The target is a carboxypeptidase family protein from Kordia, possibly a single domain of it.

Target sequence: MNTSALYCSVTDTLGEPLPGVTLMLQNKSKSDSMPITHVTNAKGKSTFADLMPSEYEITVSMVGFQTIKRILTISVNRDLYESFVMQTAPVRE

Starting binder sequence: MSRREIFLKIFNEYSSPMSKGETDEEAVIALVRLYYFLKALRKEDPELFKKLAKIAIKEIKEVIEEKKDKMSKENYEIFKEYYERFKKLLEN

In silico complex, binder last:
Amino acid sequence: MNTSALYCSVTDTLGEPLPGVTLMLQNKSKSDSMPITHVTNAKGKSTFADLMPSEYEITVSMVGFQTIKRILTISVNRDLYESFVMQTAPVRE
Amino acid sequence: MSRREIFLKIFNEYSSPMSKGETDEEAVIALVRLYYFLKALRKEDPELFKKLAKIAIKEIKEVIEEKKDKMSKENYEIFKEYYERFKKLLEN
Repeated sequence: MNTSALYCSVTDTLGEPLPGVTLMLQNKSKSDSMPITHVTNAKGKSTFADLMPSEYEITVSMVGFQTIKRILTISVNRDLYESFVMQTAPVRE
Repeated sequence: MSRREIFLKIFNEYSSPMSKGETDEEAVIALVRLYYFLKALRKEDPELFKKLAKIAIKEIKEVIEEKKDKMSKENYEIFKEYYERFKKLLEN
């Protein structure tokens, strides 16, 4: 297999799972590609399957929290596990 | 659009799927989004927060009562847990 999976888990600062968080994954090597958007499930988790090896930027956002941006490197046949802890922020639209 | 109009739009966007969501998961997502929106709103507009929190608490209670037999056990327990959290938010 020449693709990999990215397993994401999102919590608040108390370690409680956060359902409903938007995860947007953008392939940085193909800047004109469509981003892949997922929403965390009831357990605060989401999986991006079948990712081509590349450098990606993940944007983690939810109303009432500071947006997190993180650069991730996906390699061939090497699943990645990422955890995010979100801090509260004023509501902005 | 004013800040309060933006807040009311967000409130309506998140509260509607709690009762009208096509799946339990959509309802849970809406519930949790609404909770953290209101938690943030409490600091930004306490008067509006109090009004909207009272409305949300009533709506969550109605969902719990109406969907007791239609919702998965796991999602139902999440609704009951957040119902207590919403009440605490208003009390504190």

Every structure here is computed, and every statement about binding comes from a prediction of interface quality, not a measurement.

## Variant 1: Y82E

Tyr82, in the binder's fourth helix, has no lasting contact with the target. Glutamate here is expected to hurt, and the starting design remains the running best. The variant cannot be placed reliably on the target. The contacts do not explain this, though the ring may support the binder's own fold.

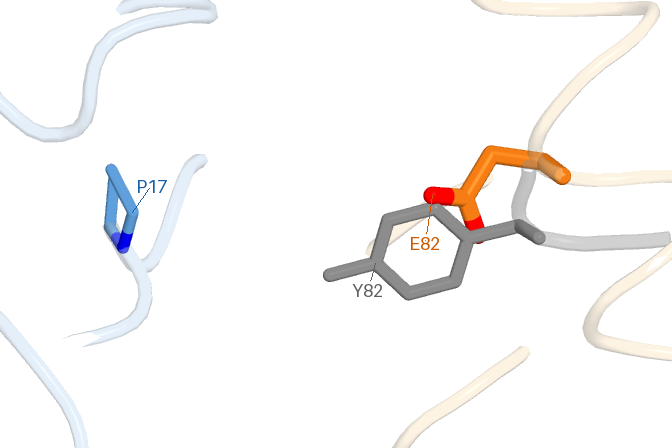
Y82E near target Pro17, with the old side chain in gray, the new one in orange and target residues in blue. Throughout, dashed lines are the polar contacts of just the one model drawn; the text counts only contacts that most of the models share.

## Variant 2: Y36E

Tyr36, in the binder's second helix, rests against target Leu18, Met62 and Phe65. The calculation strongly disfavors glutamate, and no dependable binding mode emerges. A charged group is probably a poor substitute for an aromatic ring on this hydrophobic patch.

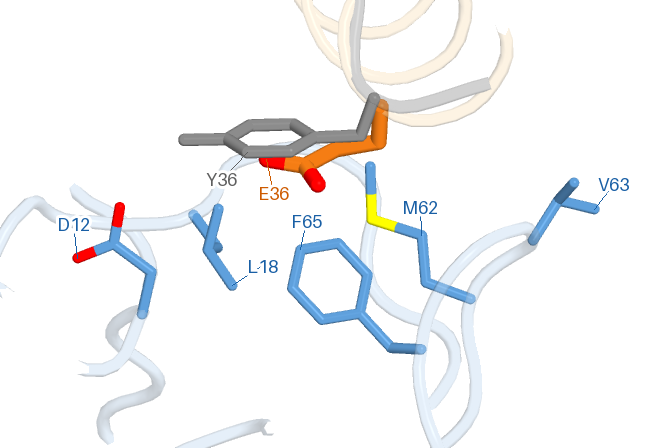
Y36E laid onto the earlier design's pose, with target Asp12, Leu18, Met62, Val63 and Phe65.

## Variant 3: I29S and R33Q

Both positions lie in binder helix 2. Ile29 touches target Gly20 and Val39, while Arg33 lies against Gly20 and Met62 and hydrogen-bonds to the Gly20 backbone. Together the mutations are expected to hurt badly, leaving the binder's placement uncertain. Both side chains shrink, and either could be responsible.

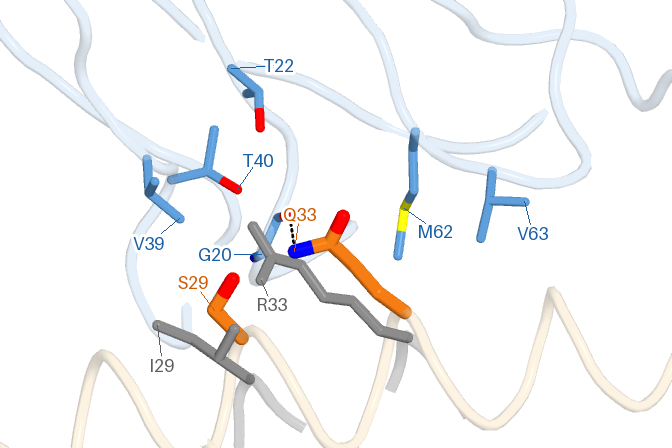
I29S and R33Q with target Gly20, Thr22, Val39 and Met62.

## Variant 4: I29V

This mutation trims one carbon from binder Ile29, which contacts target Gly20 and Val39. The calculation shows no real preference, so the running best stands. Valine keeps both contacts, suggesting that the extra carbon is dispensable. Elsewhere, binder Ile6 loses touch with target Glu93, and binder Glu81 sits near the similarly charged target Glu16.

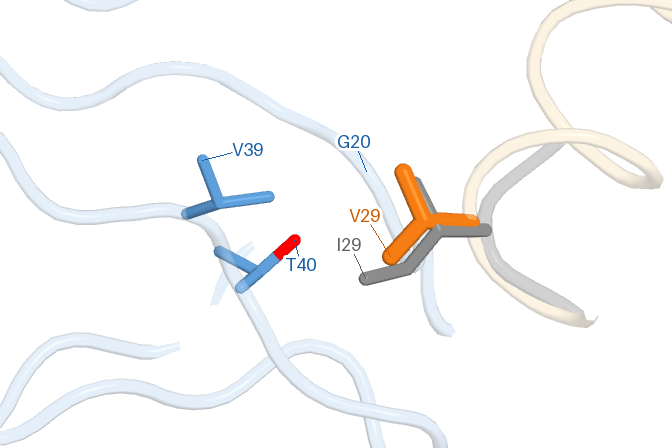
I29V with target Gly20, Val39 and Thr40.

## Variant 5: A40D

Ala40, in binder helix 2, only grazes target Gly64, Ala89 and Val91. Aspartate is heavily disfavored by the calculation, which finds no reliable arrangement of the complex. The space is probably too tight and nonpolar for a carboxylate that must shed its water to enter.

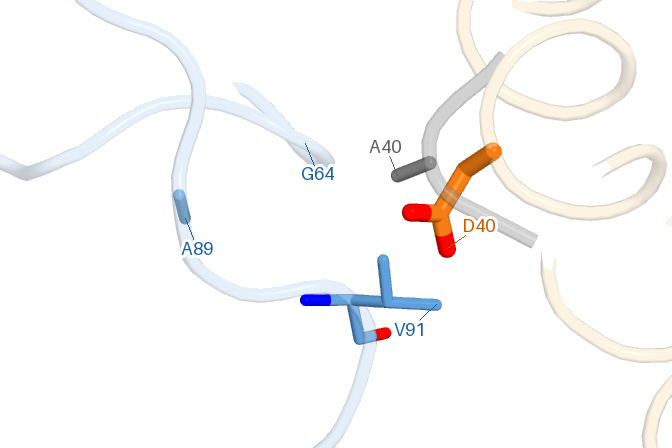
A40D with target Gly64, Ala89 and Val91.

## Variant 6: Y14M

Tyr14 reaches from the binder's first helix to target Val63. Methionine is expected to hurt a great deal, and the binder no longer docks convincingly. Although hydrophobic, a flexible chain may be unable to replace the broad, rigid ring.

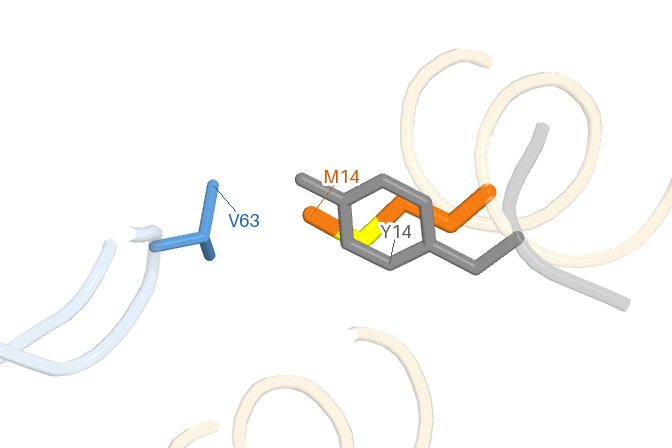
Y14M beside target Val63.

## Variant 7: R33E

This mutation reverses the charge of binder Arg33, which contacts target Met62 and hydrogen-bonds to the Gly20 backbone. The calculation disfavors it sharply and gives no trustworthy placement. Glutamate is shorter and cannot donate a hydrogen bond to a backbone carbonyl, which likely accounts for the loss.

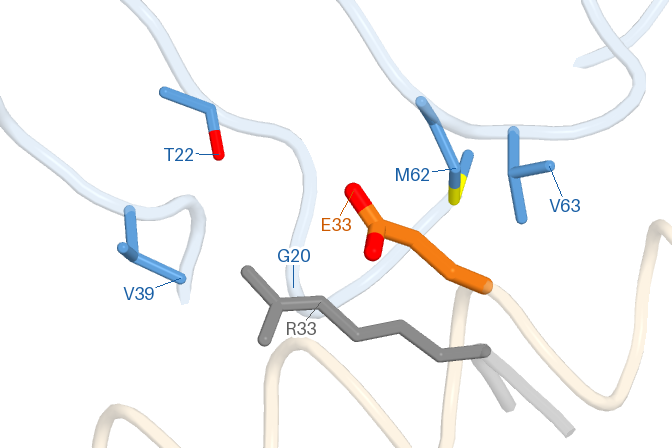
R33E with target Gly20, Thr22 and Met62.

## Variant 8: E25L and A40Y

In binder helix 2, Glu25 touches target Asn41 and hydrogen-bonds to the Ala42 backbone, while Ala40 brushes Gly64, Ala89 and Val91. The pair is expected to hurt severely, and the complex is left poorly defined. Tyrosine may crowd the site, and leucine cannot make the hydrogen bond, but their effects cannot be separated.

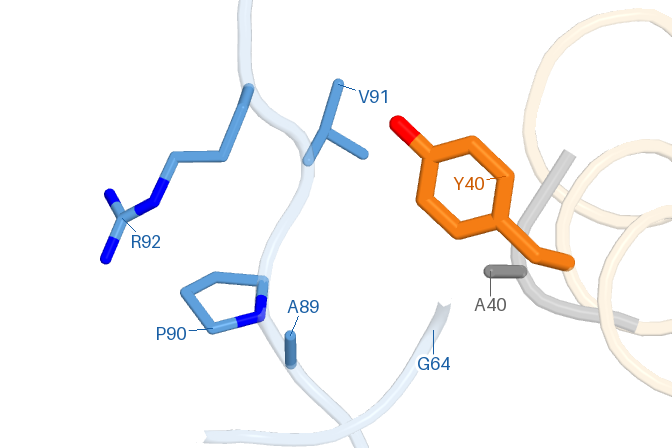
A40Y, one of the two mutations, with target Gly64, Ala89 and Val91.

## Variant 9: E81K

Glu81, in binder helix 4, makes no consistent target contact. Lysine is strongly favored by the calculation, and this variant becomes the running best. Lys81 forms a salt bridge with target Glu16, which already pairs with binder Arg85. The gain probably comes from turning a potential repulsion into an attraction.

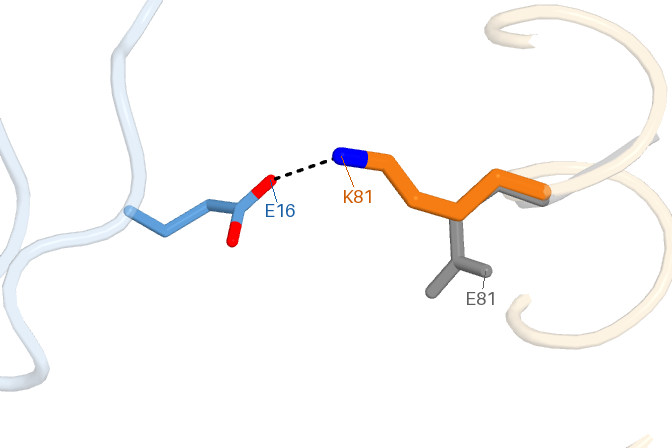
E81K beside target Glu16.

## Variant 10: I78L

Ile78, in binder helix 4, makes glancing contact with target Ala42. Leucine is expected to make little difference and is not kept. It touches Ala42 just as lightly, so the branching of this side chain seems unimportant.

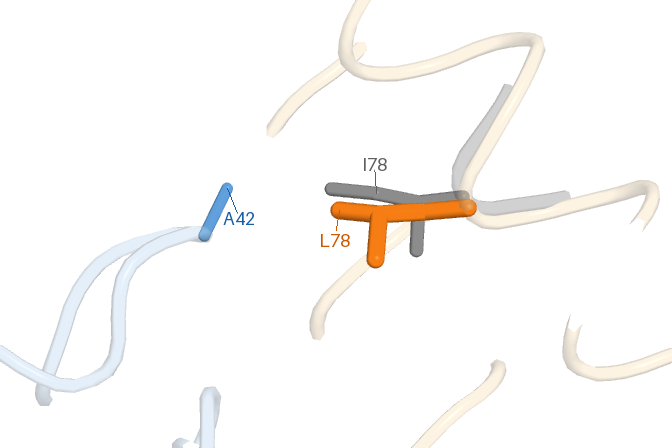
I78L beside target Ala42.

## Variant 11: S16N and R33S

Ser16, in binder helix 1, has no regular partner on the target, whereas Arg33 engages target Gly20 and Met62. The calculation weighs heavily against the pair and cannot settle on a binding mode. Losing arginine's reach is the likelier cause, though this variant alone cannot show that.

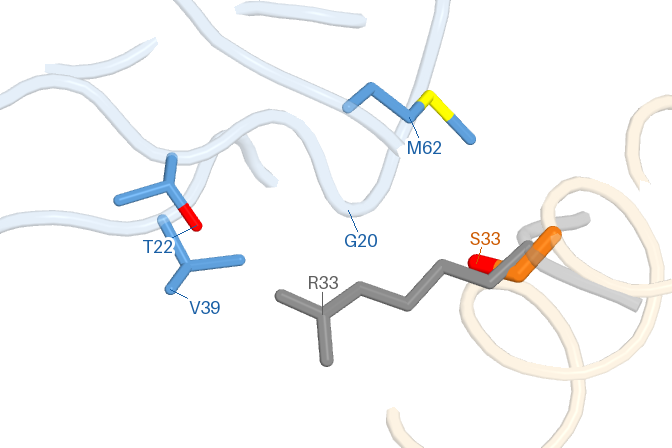
R33S, one of the two mutations, with target Gly20, Thr22 and Met62.

## Variant 12: F37I

Phe37, in binder helix 2, spans target Val63 and Val91. Isoleucine is expected to hurt considerably. It keeps only Val63, and although binder Ile78 now meets target Ala42 more fully, binder Tyr14 loses Val63 and binder Glu44 loses both Pro90 and its hydrogen bond to the Val91 backbone. The ring seems to hold neighboring contacts in place by bridging the two valines.

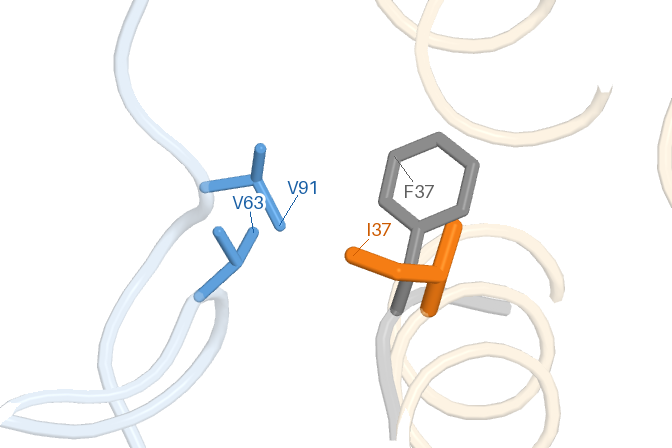
F37I with target Val63 and Val91.

## Variant 13: R33K and K81N

Binder Arg33 contacts target Gly20 and Met62, and binder Lys81 pairs with target Glu16. This combination is strongly disfavored by the calculation. Lys33 still touches both partners but lacks the hydrogen bond to the Gly20 backbone, and Asn81 has no lasting contact. Either missing polar interaction could explain the decline.

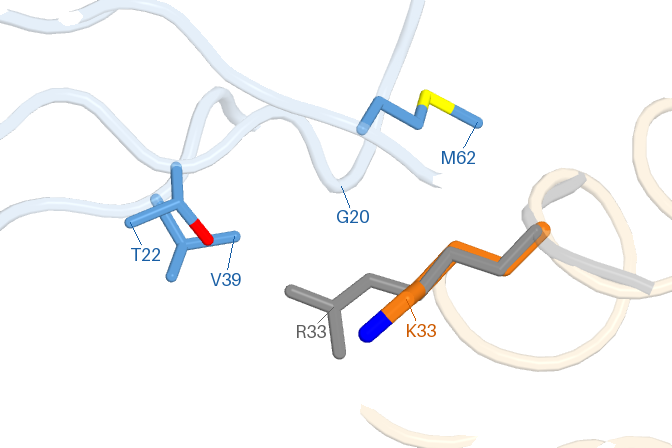
R33K, one of the two mutations, with target Gly20, Thr22 and Met62.

## Variant 14: E74K and Y82H

In binder helix 4 of the running best, Glu74 skims target Lys43, and Tyr82 lightly touches Glu16 and Pro17. Changing both is expected to hurt greatly. Lys74 brings a positive charge close to Lys43, and His82 makes no persistent contact. Repulsion is plausible, but losing the tyrosine may matter too, as it did in variant 1.

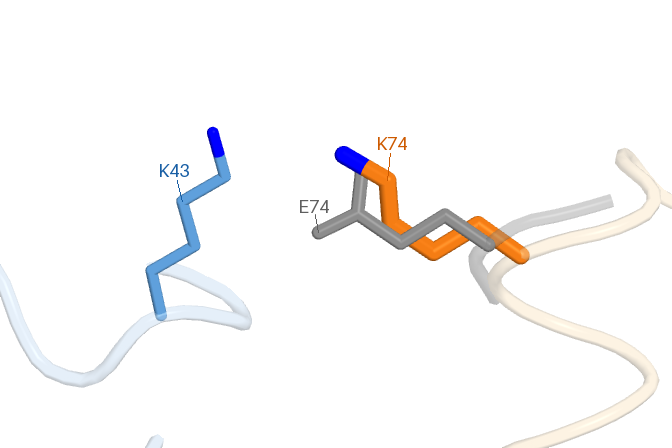
E74K, one of the two mutations, beside target Lys43.

## Variant 15: Y36N and F37R

Binder Tyr36 covers target Leu18, Met62 and Phe65, and in the running best also hydrogen-bonds to Asp12. Its neighbor Phe37 bridges target Val63 and Val91. The calculation disfavors the double mutation by a wide margin. Asn36 retains only Phe65 and Arg37 only Val63, while binder Phe7 loses Val91 and binder Glu44 loses Pro90 and its backbone hydrogen bond. Polar side chains appear ill suited to this largely nonpolar surface.

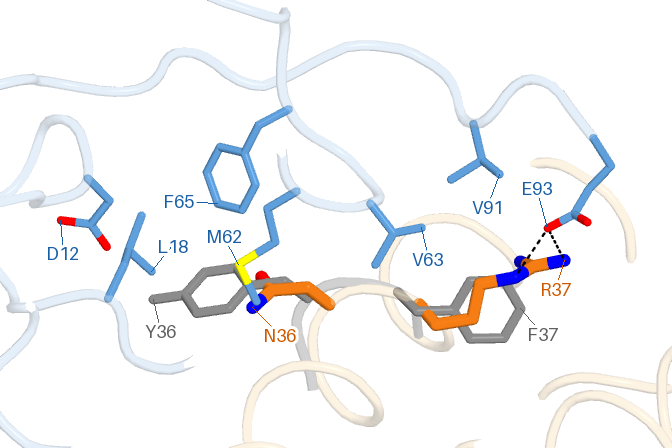
Y36N and F37R with target Asp12, Leu18, Met62, Val63, Phe65 and Val91.

## Variant 16: R33S

Here serine replaces binder Arg33, the partner of target Gly20 and Met62, with no other mutation. It is expected to hurt badly, and the binder's position again becomes uncertain. R33S is therefore enough to explain variant 11, probably because serine is too short to reproduce either the packing or the backbone hydrogen bond.

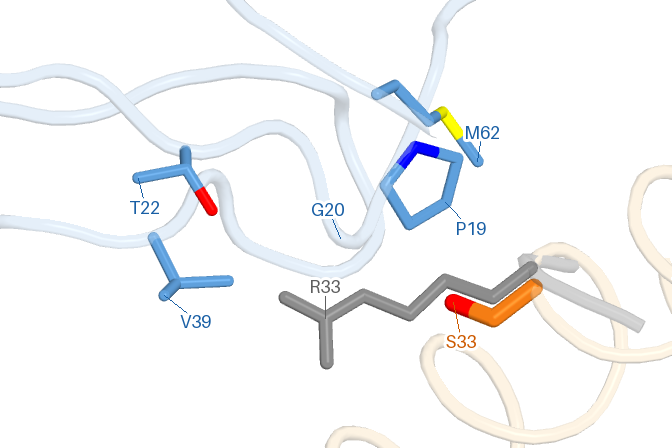
R33S with target Pro19, Gly20, Thr22 and Met62.

## Variant 17: I6F and I29Q

In the running best, Ile6 of binder helix 1 has no stable target contact, while Ile29 touches target Gly20 and Val39. The calculation favors the pair, which joins E81K in a new running best. Phe6 lies against target Val91, Arg92 and Glu93. Gln29 preserves isoleucine's contacts and adds a hydrogen bond to the Thr40 backbone. The added surface, the hydrogen bond or both may supply the gain.

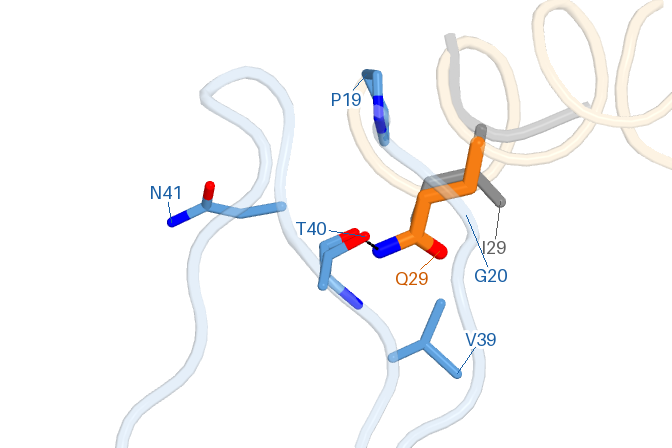
I29Q, one of the two mutations, with target Gly20, Val39 and Thr40.

## Variant 18: V32A and D69G

Val32, in binder helix 2, leans on target Pro19, and Asp69 sits in a binder loop without a steady target partner. The pair is expected to be roughly neutral and is not carried forward. Ala32 still meets Pro19 and Gly69 stays clear of the target, which may be why so little changes.

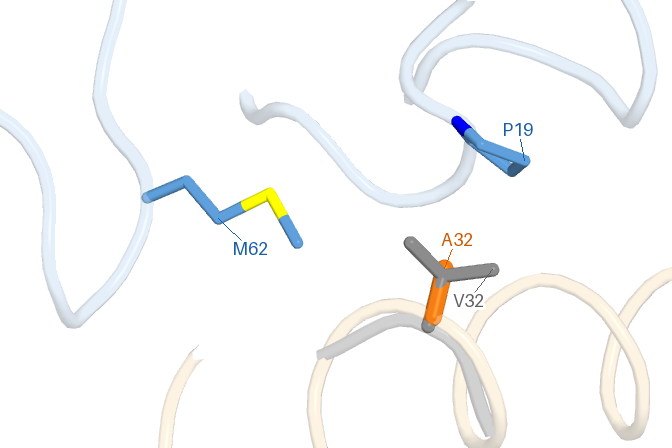
V32A, one of the two mutations, with target Pro19 and Met62.

## Variant 19: F37V and E44R

Binder Phe37 contacts target Val63 and Val91. Further along helix 2, Glu44 touches Pro90 and Val91 and hydrogen-bonds to the Val91 backbone. These mutations are strongly disfavored by the calculation. Val37 reaches only Val63, and Arg44 trades glutamate's contacts for a position near the positive target Arg92. Binder Tyr14 also loses Val63, and Tyr36 loses its bond to Asp12. Lost packing and charge repulsion may both contribute.

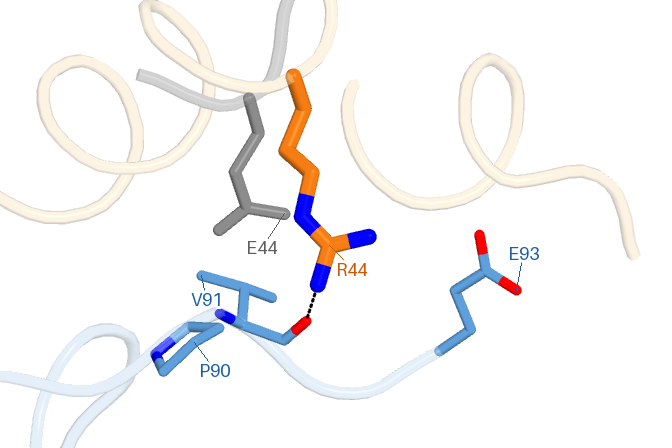
E44R, one of the two mutations, with target Pro90, Val91 and Glu93.

## The final design and the target's preferences

The overall best is variant 17, which carries I6F, I29Q and E81K. It has a confidently modelled interface and is strongly favored over the starting design.

Final binder sequence: MSRREFFLKIFNEYSSPMSKGETDEEAVQALVRLYYFLKALRKEDPELFKKLAKIAIKEIKEVIEEKKDKMSKENYEIFKKYYERFKKLLEN

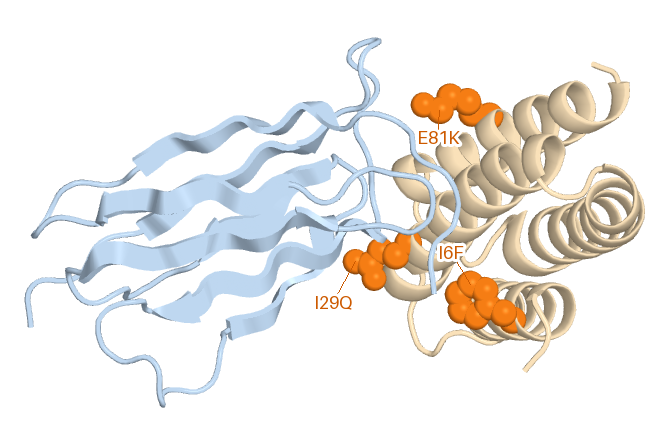
The final complex, with the target in pale blue, the binder in pale orange and the side chains that differ from the start as orange spheres.

The predictions favor aromatic rings over the target's hydrophobic surface: binder Tyr36 on Leu18, Met62 and Phe65, Phe37 between Val63 and Val91, and Tyr14 on Val63. They also favor arginine at binder position 33, which in the final model hydrogen-bonds to target Thr22 and the Gly20 backbone. Every variant that replaces one of these four residues is strongly disfavored.

Around this core, the predictions favor positive charge facing target Glu16, supplied by binder Lys81 and Arg85. Phe6 against the target's C-terminal residues and Gln29 bonding to the Thr40 backbone are favored as a pair. Binder positions 29, 32 and 78 appear to tolerate modest changes in nonpolar shape.

The predictions argue for keeping binder position 40 small and uncharged, and for retaining Tyr82 despite its slight contact. They also suggest avoiding charged groups on the hydrophobic patch and positive residues at binder positions 44 and 74, near target Arg92 and Lys43, although those last two were tested only alongside other mutations.